# A minibinder against a bacterial SRPBCC domain protein

The target was a bacterial ligand-binding SRPBCC domain-containing protein.

Target sequence: MREYSFSFSSDLRASPEEVWSHATHMPGVNREFFPLARMTWPGPDGRLPSPPPLGQRLFRSWILLFGLLPIDYDDLTLVEFEPGRRFLESSVMFTQKQWVHERIVIPTATGCRLTDSVRFIPRLRPLGALQLVIFRMSFHWRHRNLRRLFKGQAA

Starting minibinder: PPPSPRFSNYRDWAAYMRALQAANPGGNSSVYFVSDDDDGLTGLLARLVDAFIRADDEADDRARRR

Folding the sequences together gives this model.
Amino acid sequence: MREYSFSFSSDLRASPEEVWSHATHMPGVNREFFPLARMTWPGPDGRLPSPPPLGQRLFRSWILLFGLLPIDYDDLTLVEFEPGRRFLESSVMFTQKQWVHERIVIPTATGCRLTDSVRFIPRLRPLGALQLVIFRMSFHWRHRNLRRLFKGQAA
Amino acid sequence: PPPSPRFSNYRDWAAYMRALQAANPGGNSSVYFVSDDDDGLTGLLARLVDAFIRADDEADDRARRR
Repeated sequence: MREYSFSFSSDLRASPEEVWSHATHMPGVNREFFPLARMTWPGPDGRLPSPPPLGQRLFRSWILLFGLLPIDYDDLTLVEFEPGRRFLESSVMFTQKQWVHERIVIPTATGCRLTDSVRFIPRLRPLGALQLVIFRMSFHWRHRNLRRLFKGQAA
Repeated sequence: PPPSPRFSNYRDWAAYMRALQAANPGGNSSVYFVSDDDDGLTGLLARLVDAFIRADDEADDRARRR
């Protein structure tokens, strides 16, 4: 089956701790998607257990177009987790045989650098090119929102 | 940009991506990789999206610097 990958990096002017707290909190993640999509979560606060169980599905997150129409789901499964710095997700989605996503937050002199790296394997091979467009545009939007959210905090 | 090396597991892929980012001199960036078997249309669409992303980032930077 065909695989695709991509990566986005952004320099942010907030502390690594502030960005990590945002990046591991579903309401924070949903501000990245706003207003195009929302990912659902169970429970009251959208935070990971500490420590998160690894190698097993935590929950099924539905992806809602404009917060309303379910268009996909992510059976969210973390396989590596470094508190304050990095997580590695390896999940199945309704549209994907494999969805791998790593998010890393590294301190810099002016704040931090946040990097998203994605590898995916479509369930339907002919849709791969379209999905590469959709996912890259989605992460472009997410990184644009991250830079707007955190860029105005530095002098 | 060339296709990425093939990886038998996602941990090796993730290590490769971390090494690429460690070599990054800084700034906002994006990269993409396509399957070895993809046709020229996939490559064209990927380049068009790349051009759009770069143009949008430049326009957003100008709007926020005023």

All structures and binding outcomes described here were computed predictions, with no experimental measurement behind them.

## The two binder helices and their neighbouring loops

In the first round, the p.Tyr10Leu/p.Asp57Asn variant's predicted engagement with the target remained about steady, and the starting design stayed the template, the best design so far. In helix 1, Tyr10 had covered target Val79, Leu88, Ser90 and Val100, whereas leucine reached only Val100. In helix 2, Asn57 replaced a salt bridge to target Arg147 with a hydrogen bond.

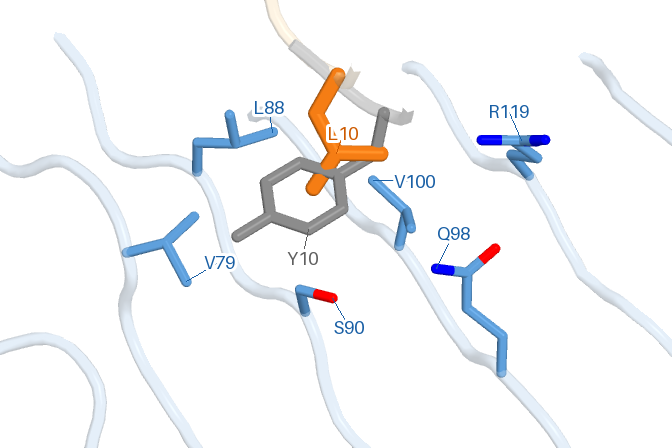
The p.Tyr10Leu swap, with the old side chain gray, the new one orange and target residues, including Val79, Leu88, Ser90 and Val100, blue. In every panel, a dashed line is a polar contact in that particular model; the discussion ignores those that don't recur across predictions.

Binding with p.Asn24Gln/p.Asp50Phe was predicted to worsen. Loop position 24 made no lasting contact in either form, while Phe50 gave up aspartate's salt bridge to target Arg136 and only grazed that residue. The lost charge pair was the likelier cause.

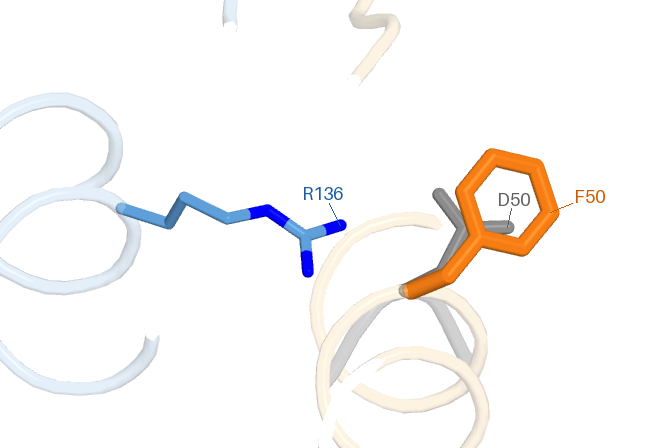
The p.Asp50Phe swap beside target Arg136.

Incorporating p.Leu45Arg/p.Ala46Leu/p.Ile53Thr was expected to reduce affinity sharply, and no reliable bound arrangement emerged. These helix 2 positions had met target Val133, Arg136 and the Phe8/His140 pair, respectively. Added charge, bulk and polarity may have spoiled a largely nonpolar fit.

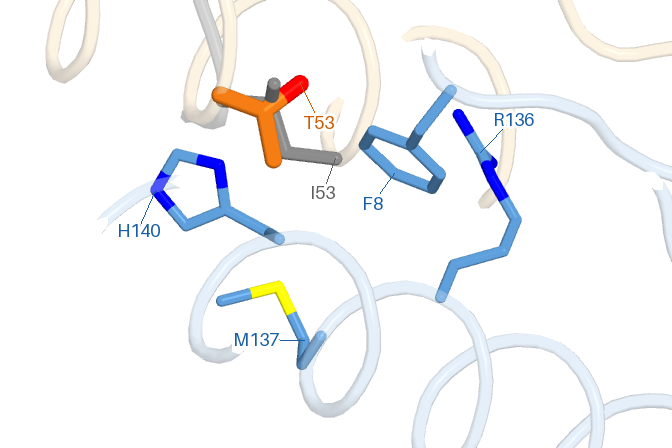
The p.Ile53Thr swap among target Phe8, Arg136, Met137 and His140.

The p.Val49Lys/p.Asp60Glu/p.Arg64His variant's modelled engagement faded severely, leaving its placement uncertain. Binder Val49 had rested on target Val133 and Arg136, an unpromising site for a positive charge. Further along helix 2, Asp60 had paired with target Arg144 and Arg148, while binder Arg64 was peripheral.

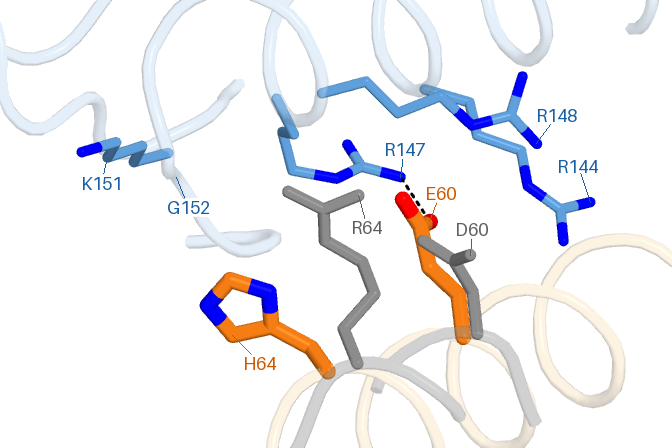
The p.Asp60Glu/p.Arg64His swaps near target Arg144, Arg147, Arg148 and Lys151.

Predicted binding with p.Phe7Trp/p.Gly27Arg/p.Arg64Glu held roughly level, so the template was unchanged. Trp7 kept a backbone hydrogen bond to target Arg119 and also reached target Glu3. Arg27 bonded through its backbone to target Asp11 and Arg113, and Glu64 met target Lys151. These additions brought no evident benefit.

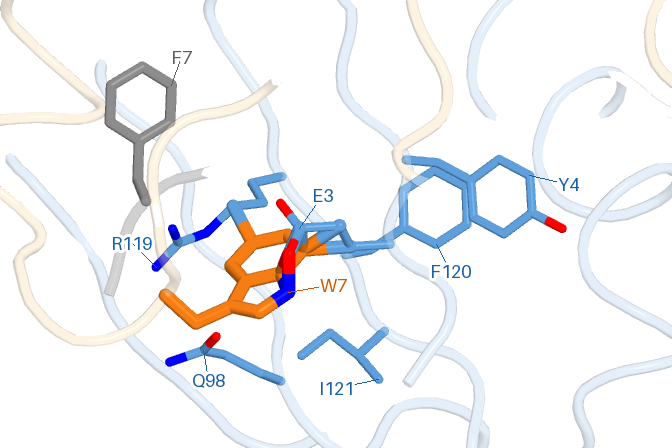
The p.Phe7Trp swap near target Glu3 and Arg119, with the old binder laid onto the new pose.

Incorporating p.Ser29Thr/p.Asp60Glu was predicted to boost affinity, and this variant became the template. Loop residue 29 kept its backbone pairing with target Ser9. Glu60 bridged target Arg144 and Arg147, rather than Arg144 and Arg148, and lay against both. Its longer reach plausibly helped, which also made it an unlikely culprit in the fourth round.

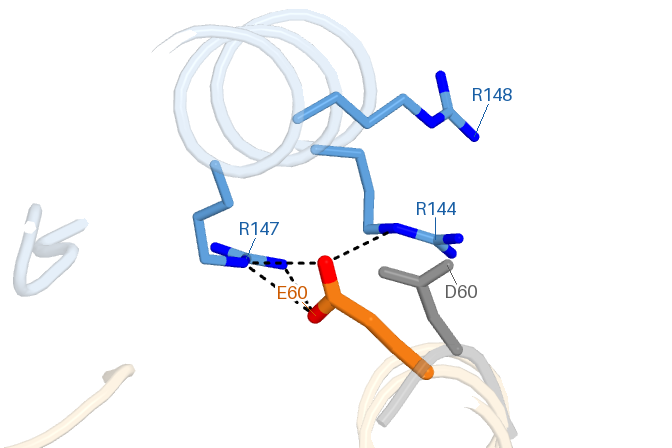
The p.Asp60Glu swap with target Arg144, Arg147 and Arg148.

The p.Asp50Gln/p.Asp56Gly variant's computed engagement faded sharply. Gln50 lost the salt bridge to target Arg136, and Gly56 abandoned target His140 and Arg144. The basic target helix appeared to favor acidic partners, although glycine may also have destabilized binder helix 2.

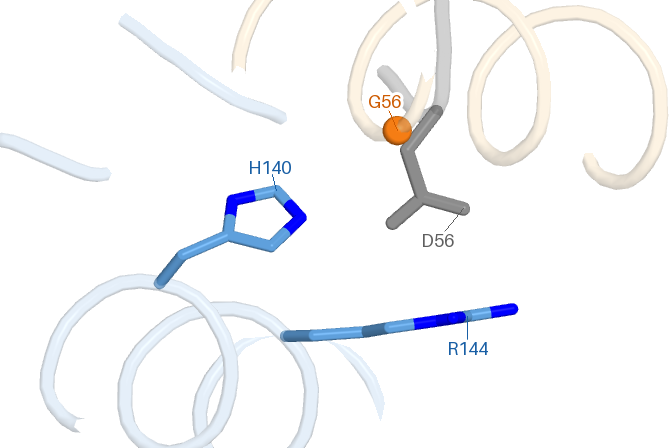
The p.Asp56Gly swap opposite target His140 and Arg144.

## The target's strand edge and its flanking surfaces

Binding with p.Thr29Ser/p.Val31Ile/p.Phe33Pro was predicted to improve, giving a new template with Ser29 restored. Loop residues 29 and 31 kept their backbone bonds to target Ser9 and Ser7. Pro33, lacking an amide hydrogen, still touched target Ser5 but no longer paired with its backbone. Binder Met17 gained packing against target Ser5, Phe6 and Ser7, so a resettling of helix 1 may have contributed.

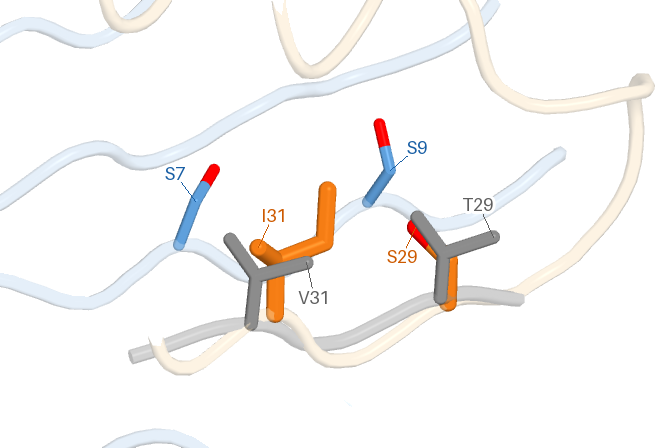
The p.Thr29Ser/p.Val31Ile swaps along target Ser7 and Ser9.

Incorporating p.Gly26Gln/p.Asn28Asp greatly reduced predicted affinity. Loop residue Asn28 had bonded to the backbone of target Asp11 and leaned on target Arg147, while binder Gly26 had only brushed the surface. Neither replacement held a contact, perhaps because the loop changed shape or target Asp11 repelled the new acid.

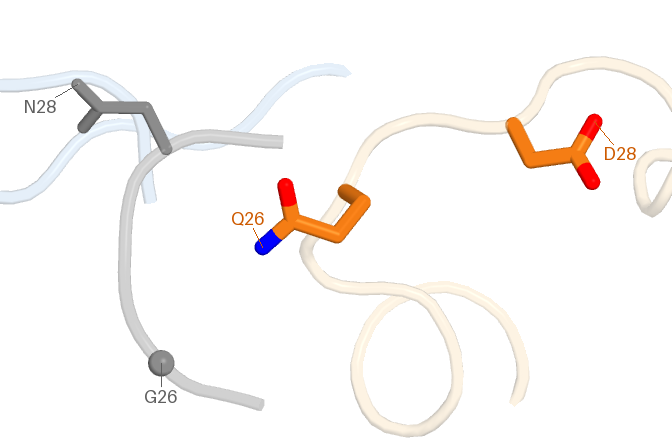
The p.Gly26Gln/p.Asn28Asp swaps, with the old binder laid onto the new pose.

The p.Pro1Met/p.Asn28Pro/p.Ile31Val variant's engagement was expected to fade. Position 1 stayed free of the target, and Val31 preserved the backbone bond to target Ser7. Pro28 lost asparagine's contacts with target Asp11 and Arg147, again suggesting a role for that residue.

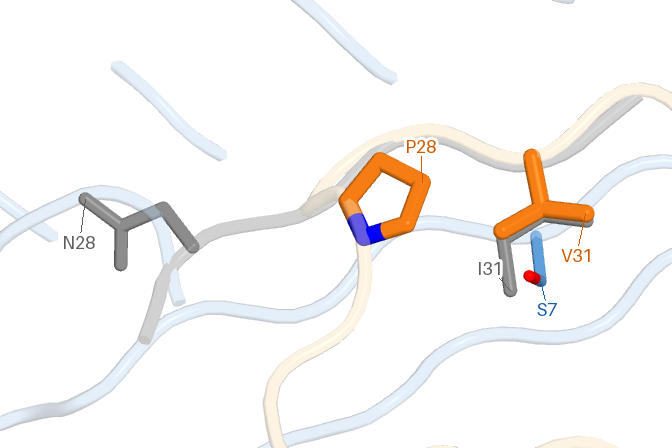
The p.Asn28Pro/p.Ile31Val swaps and target Ser7, with the old binder laid onto the new pose.

Modelled binding with p.Met17Arg/p.Asp37Lys/p.Asp56Asn worsened greatly. Arg17 exchanged methionine's broad packing on the target sheet for a hydrogen bond to target Ser7. Loop residue Lys37 brought a like charge near target Arg2, and Asn56 lost the bonds to target His140 and Arg144. Each swap could have contributed.

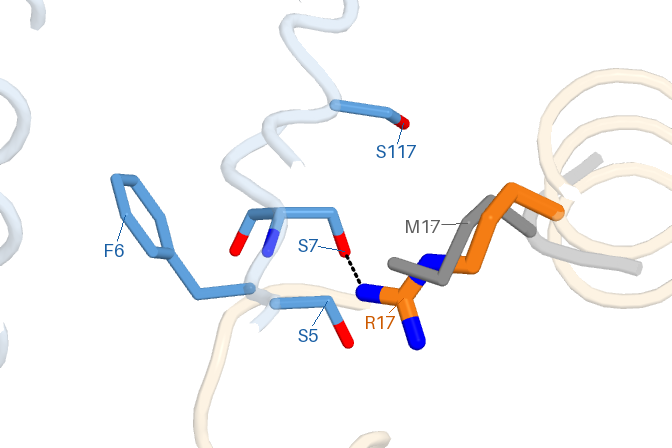
The p.Met17Arg swap over target Ser5, Phe6, Ser7 and Ser117.

Incorporating p.Trp13Tyr/p.Ser30Tyr/p.Tyr32Trp was predicted to reduce affinity severely and yielded no trustworthy complex. In helix 1, Trp13 had bonded to target Ser5 and covered target Val100 and Ser117 through Arg119, a patch tyrosine might underfill. Larger side chains at loop positions 30 and 32 might also have crowded target Phe8, Leu132 and Arg136.

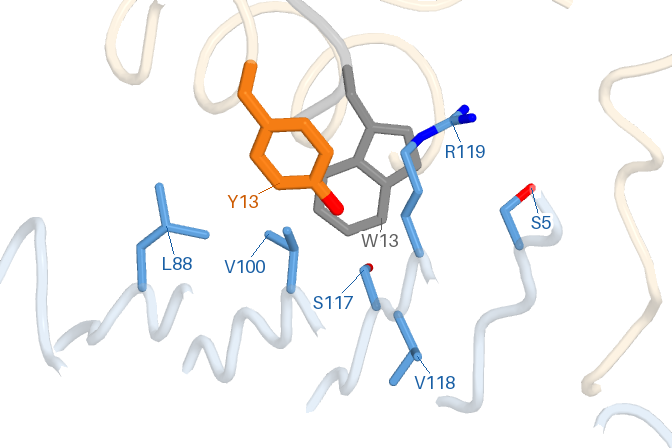
The p.Trp13Tyr swap among target Ser5, Val100, Ser117 and Arg119.

The p.Tyr10Asp/p.Tyr32Phe/p.Pro33Tyr variant's predicted engagement faded sharply. Asp10 gained a salt bridge to target Arg119 but left target Val79 and Leu88. Phe32 loosened from target Leu132 and Arg136, while Tyr33 restored backbone pairing with target Ser5. Because binder Leu10 had been tolerated, lost packing there seemed an insufficient explanation; placing a charge beside target Val100 may have mattered more.

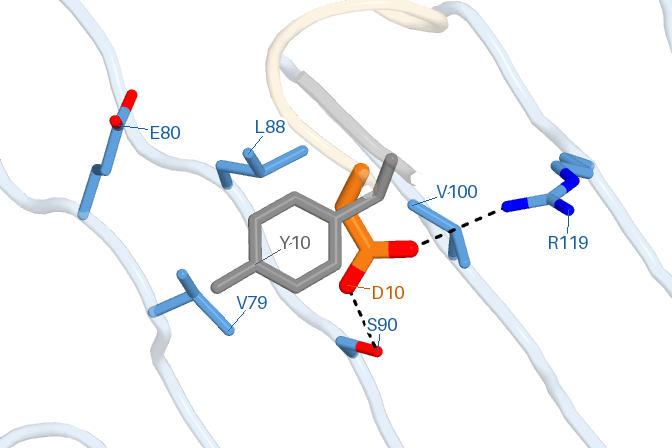
The p.Tyr10Asp swap near target Val79, Leu88, Val100 and Arg119.

Computed binding with p.Phe7Leu/p.Tyr10Phe/p.Asp50Leu worsened severely, and the binder could not be placed with confidence. Phe7 had bonded to target Arg119 through its backbone, and position 10 retained an aromatic ring. Leu50, unable to form a salt bridge with target Arg136, was the most plausible cause, though it was not tested alone.

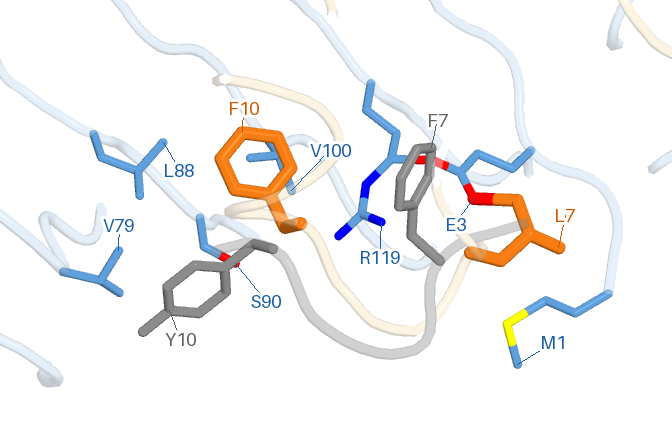
The p.Phe7Leu/p.Tyr10Phe swaps near target Glu3, Leu88, Val100 and Arg119.

## The basic target helix and the amino-terminal contacts

Incorporating p.Leu45Ile/p.Asp57Gly/p.Glu60Arg was expected to reduce affinity. Ile45 lost most of leucine's packing on target Ala129 and Val133, and Gly57 released target Arg147. Arg60 faced target Arg144 with a like charge, and binder Asp56 lost its bridge to that arginine. Both shape and charge thus seemed less well matched.

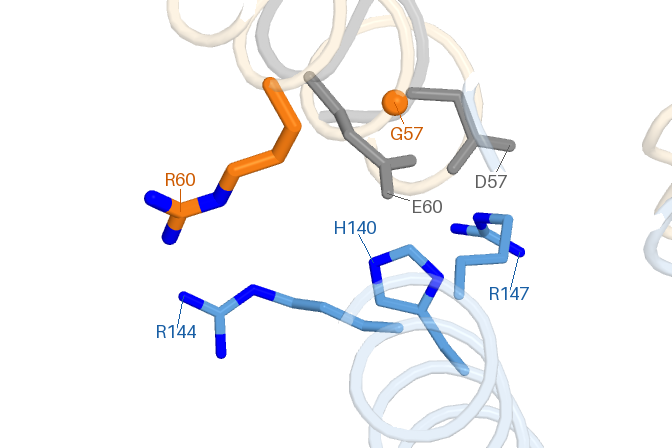
The p.Asp57Gly/p.Glu60Arg swaps opposite target His140, Arg144 and Arg147.

The p.Arg6Asn/p.Ser35Glu variant's modelled engagement faded. Loop position 6 remained marginal, and loop residue Glu35 gained a salt bridge to target Arg2, so the local contacts did not explain the result. Elsewhere, binder Met17 lost packing on target Phe6 and Ser7.

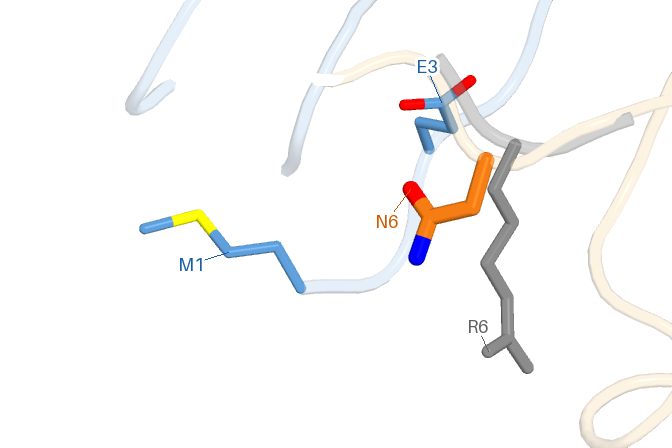
The p.Arg6Asn swap beside target Met1 and Glu3.

Binding with p.Ser4Arg/p.Arg6His/p.Leu20Val was predicted to improve, and all three swaps entered the template. Whereas loop residue Ser4 had been unengaged, Arg4 formed a salt bridge with target Glu3, bonded to its backbone and rested on target Ser5. This probably outweighed repulsion from nearby target Arg2. Binder His6 and Val20 made no lasting contact, although indirect effects remained possible.

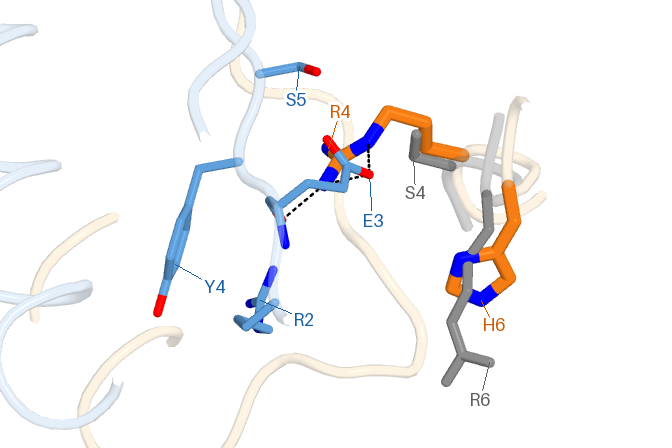
The p.Ser4Arg/p.Arg6His swaps along target Arg2, Glu3, Tyr4 and Ser5.

Incorporating p.Arg11Lys/p.Leu45Val/p.Ala46Gly greatly reduced predicted affinity and left no dependable binding geometry. In helix 1, Arg11 had paired with target Glu80; in helix 2, Leu45 had covered target Ala129 and Val133, and the binder Ala46 backbone had bonded to target Arg136. Lysine preserved the charge, but valine and glycine may have weakened both helix 2 and its packing.

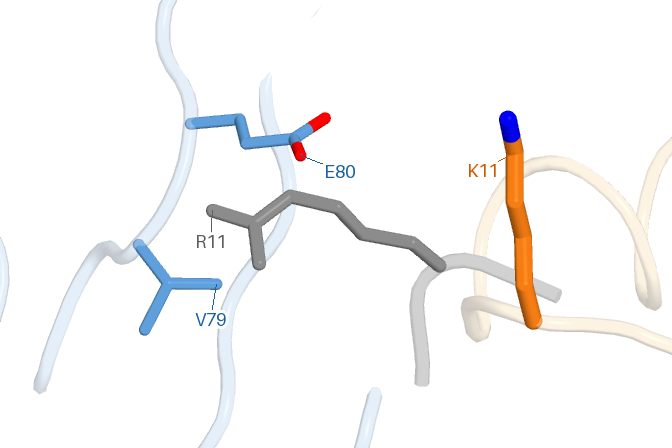
The p.Arg11Lys swap near target Val79 and Glu80, with the variant laid onto the earlier design's pose.

## The interface as a whole

The best design came from the seventeenth round. It differed from the start by p.Ser4Arg/p.Arg6His/p.Leu20Val/p.Val31Ile/p.Phe33Pro/p.Asp60Glu and was predicted to bind far better, through a confidently modelled interface.

Final sequence: PPPRPHFSNYRDWAAYMRAVQAANPGGNSSIYPVSDDDDGLTGLLARLVDAFIRADDEAEDRARRR

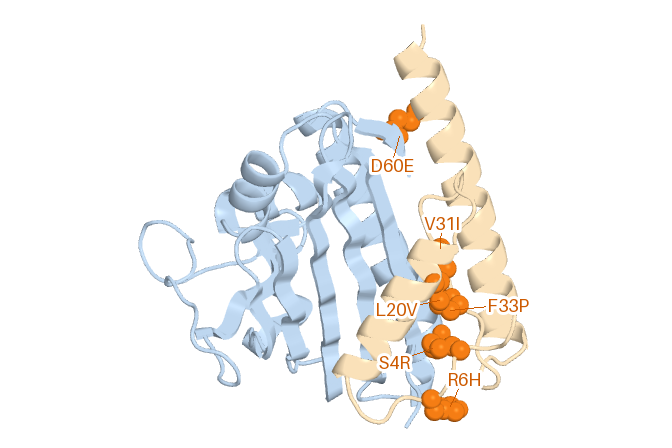
The whole final complex, with the target pale blue, the binder pale orange and side chains differing from the start as orange spheres.

On binder helix 2, the predictions favored acids facing the basic target helix: Asp50 against target Arg136, Asp56 against target His140 and Arg144, and Glu60 against target Arg144 and Arg147. Binder position 57 tolerated a neutral hydrogen-bonding partner. The better designs also kept the nonpolar face formed by binder Leu45, Ala46, Val49 and Ile53.

Over the target sheet, the favored designs retained aromatic Trp13, flexible, nonpolar Met17 and an uncharged packing residue at binder position 10, with binder Arg4 and Arg11 meeting target Glu3 and Glu80. In the binder's central loop, they retained Asn28 and the backbone pairing of positions 29 and 31 with target Ser9 and Ser7, while accepting proline at 33.

The predictions argued against neutralizing binder Asp50 or Asp56, placing positive charge at 37 or 60, charging the nonpolar contacts, or introducing glycine into helix 2. Because every round combined swaps, these preferences remained inferences about individual positions.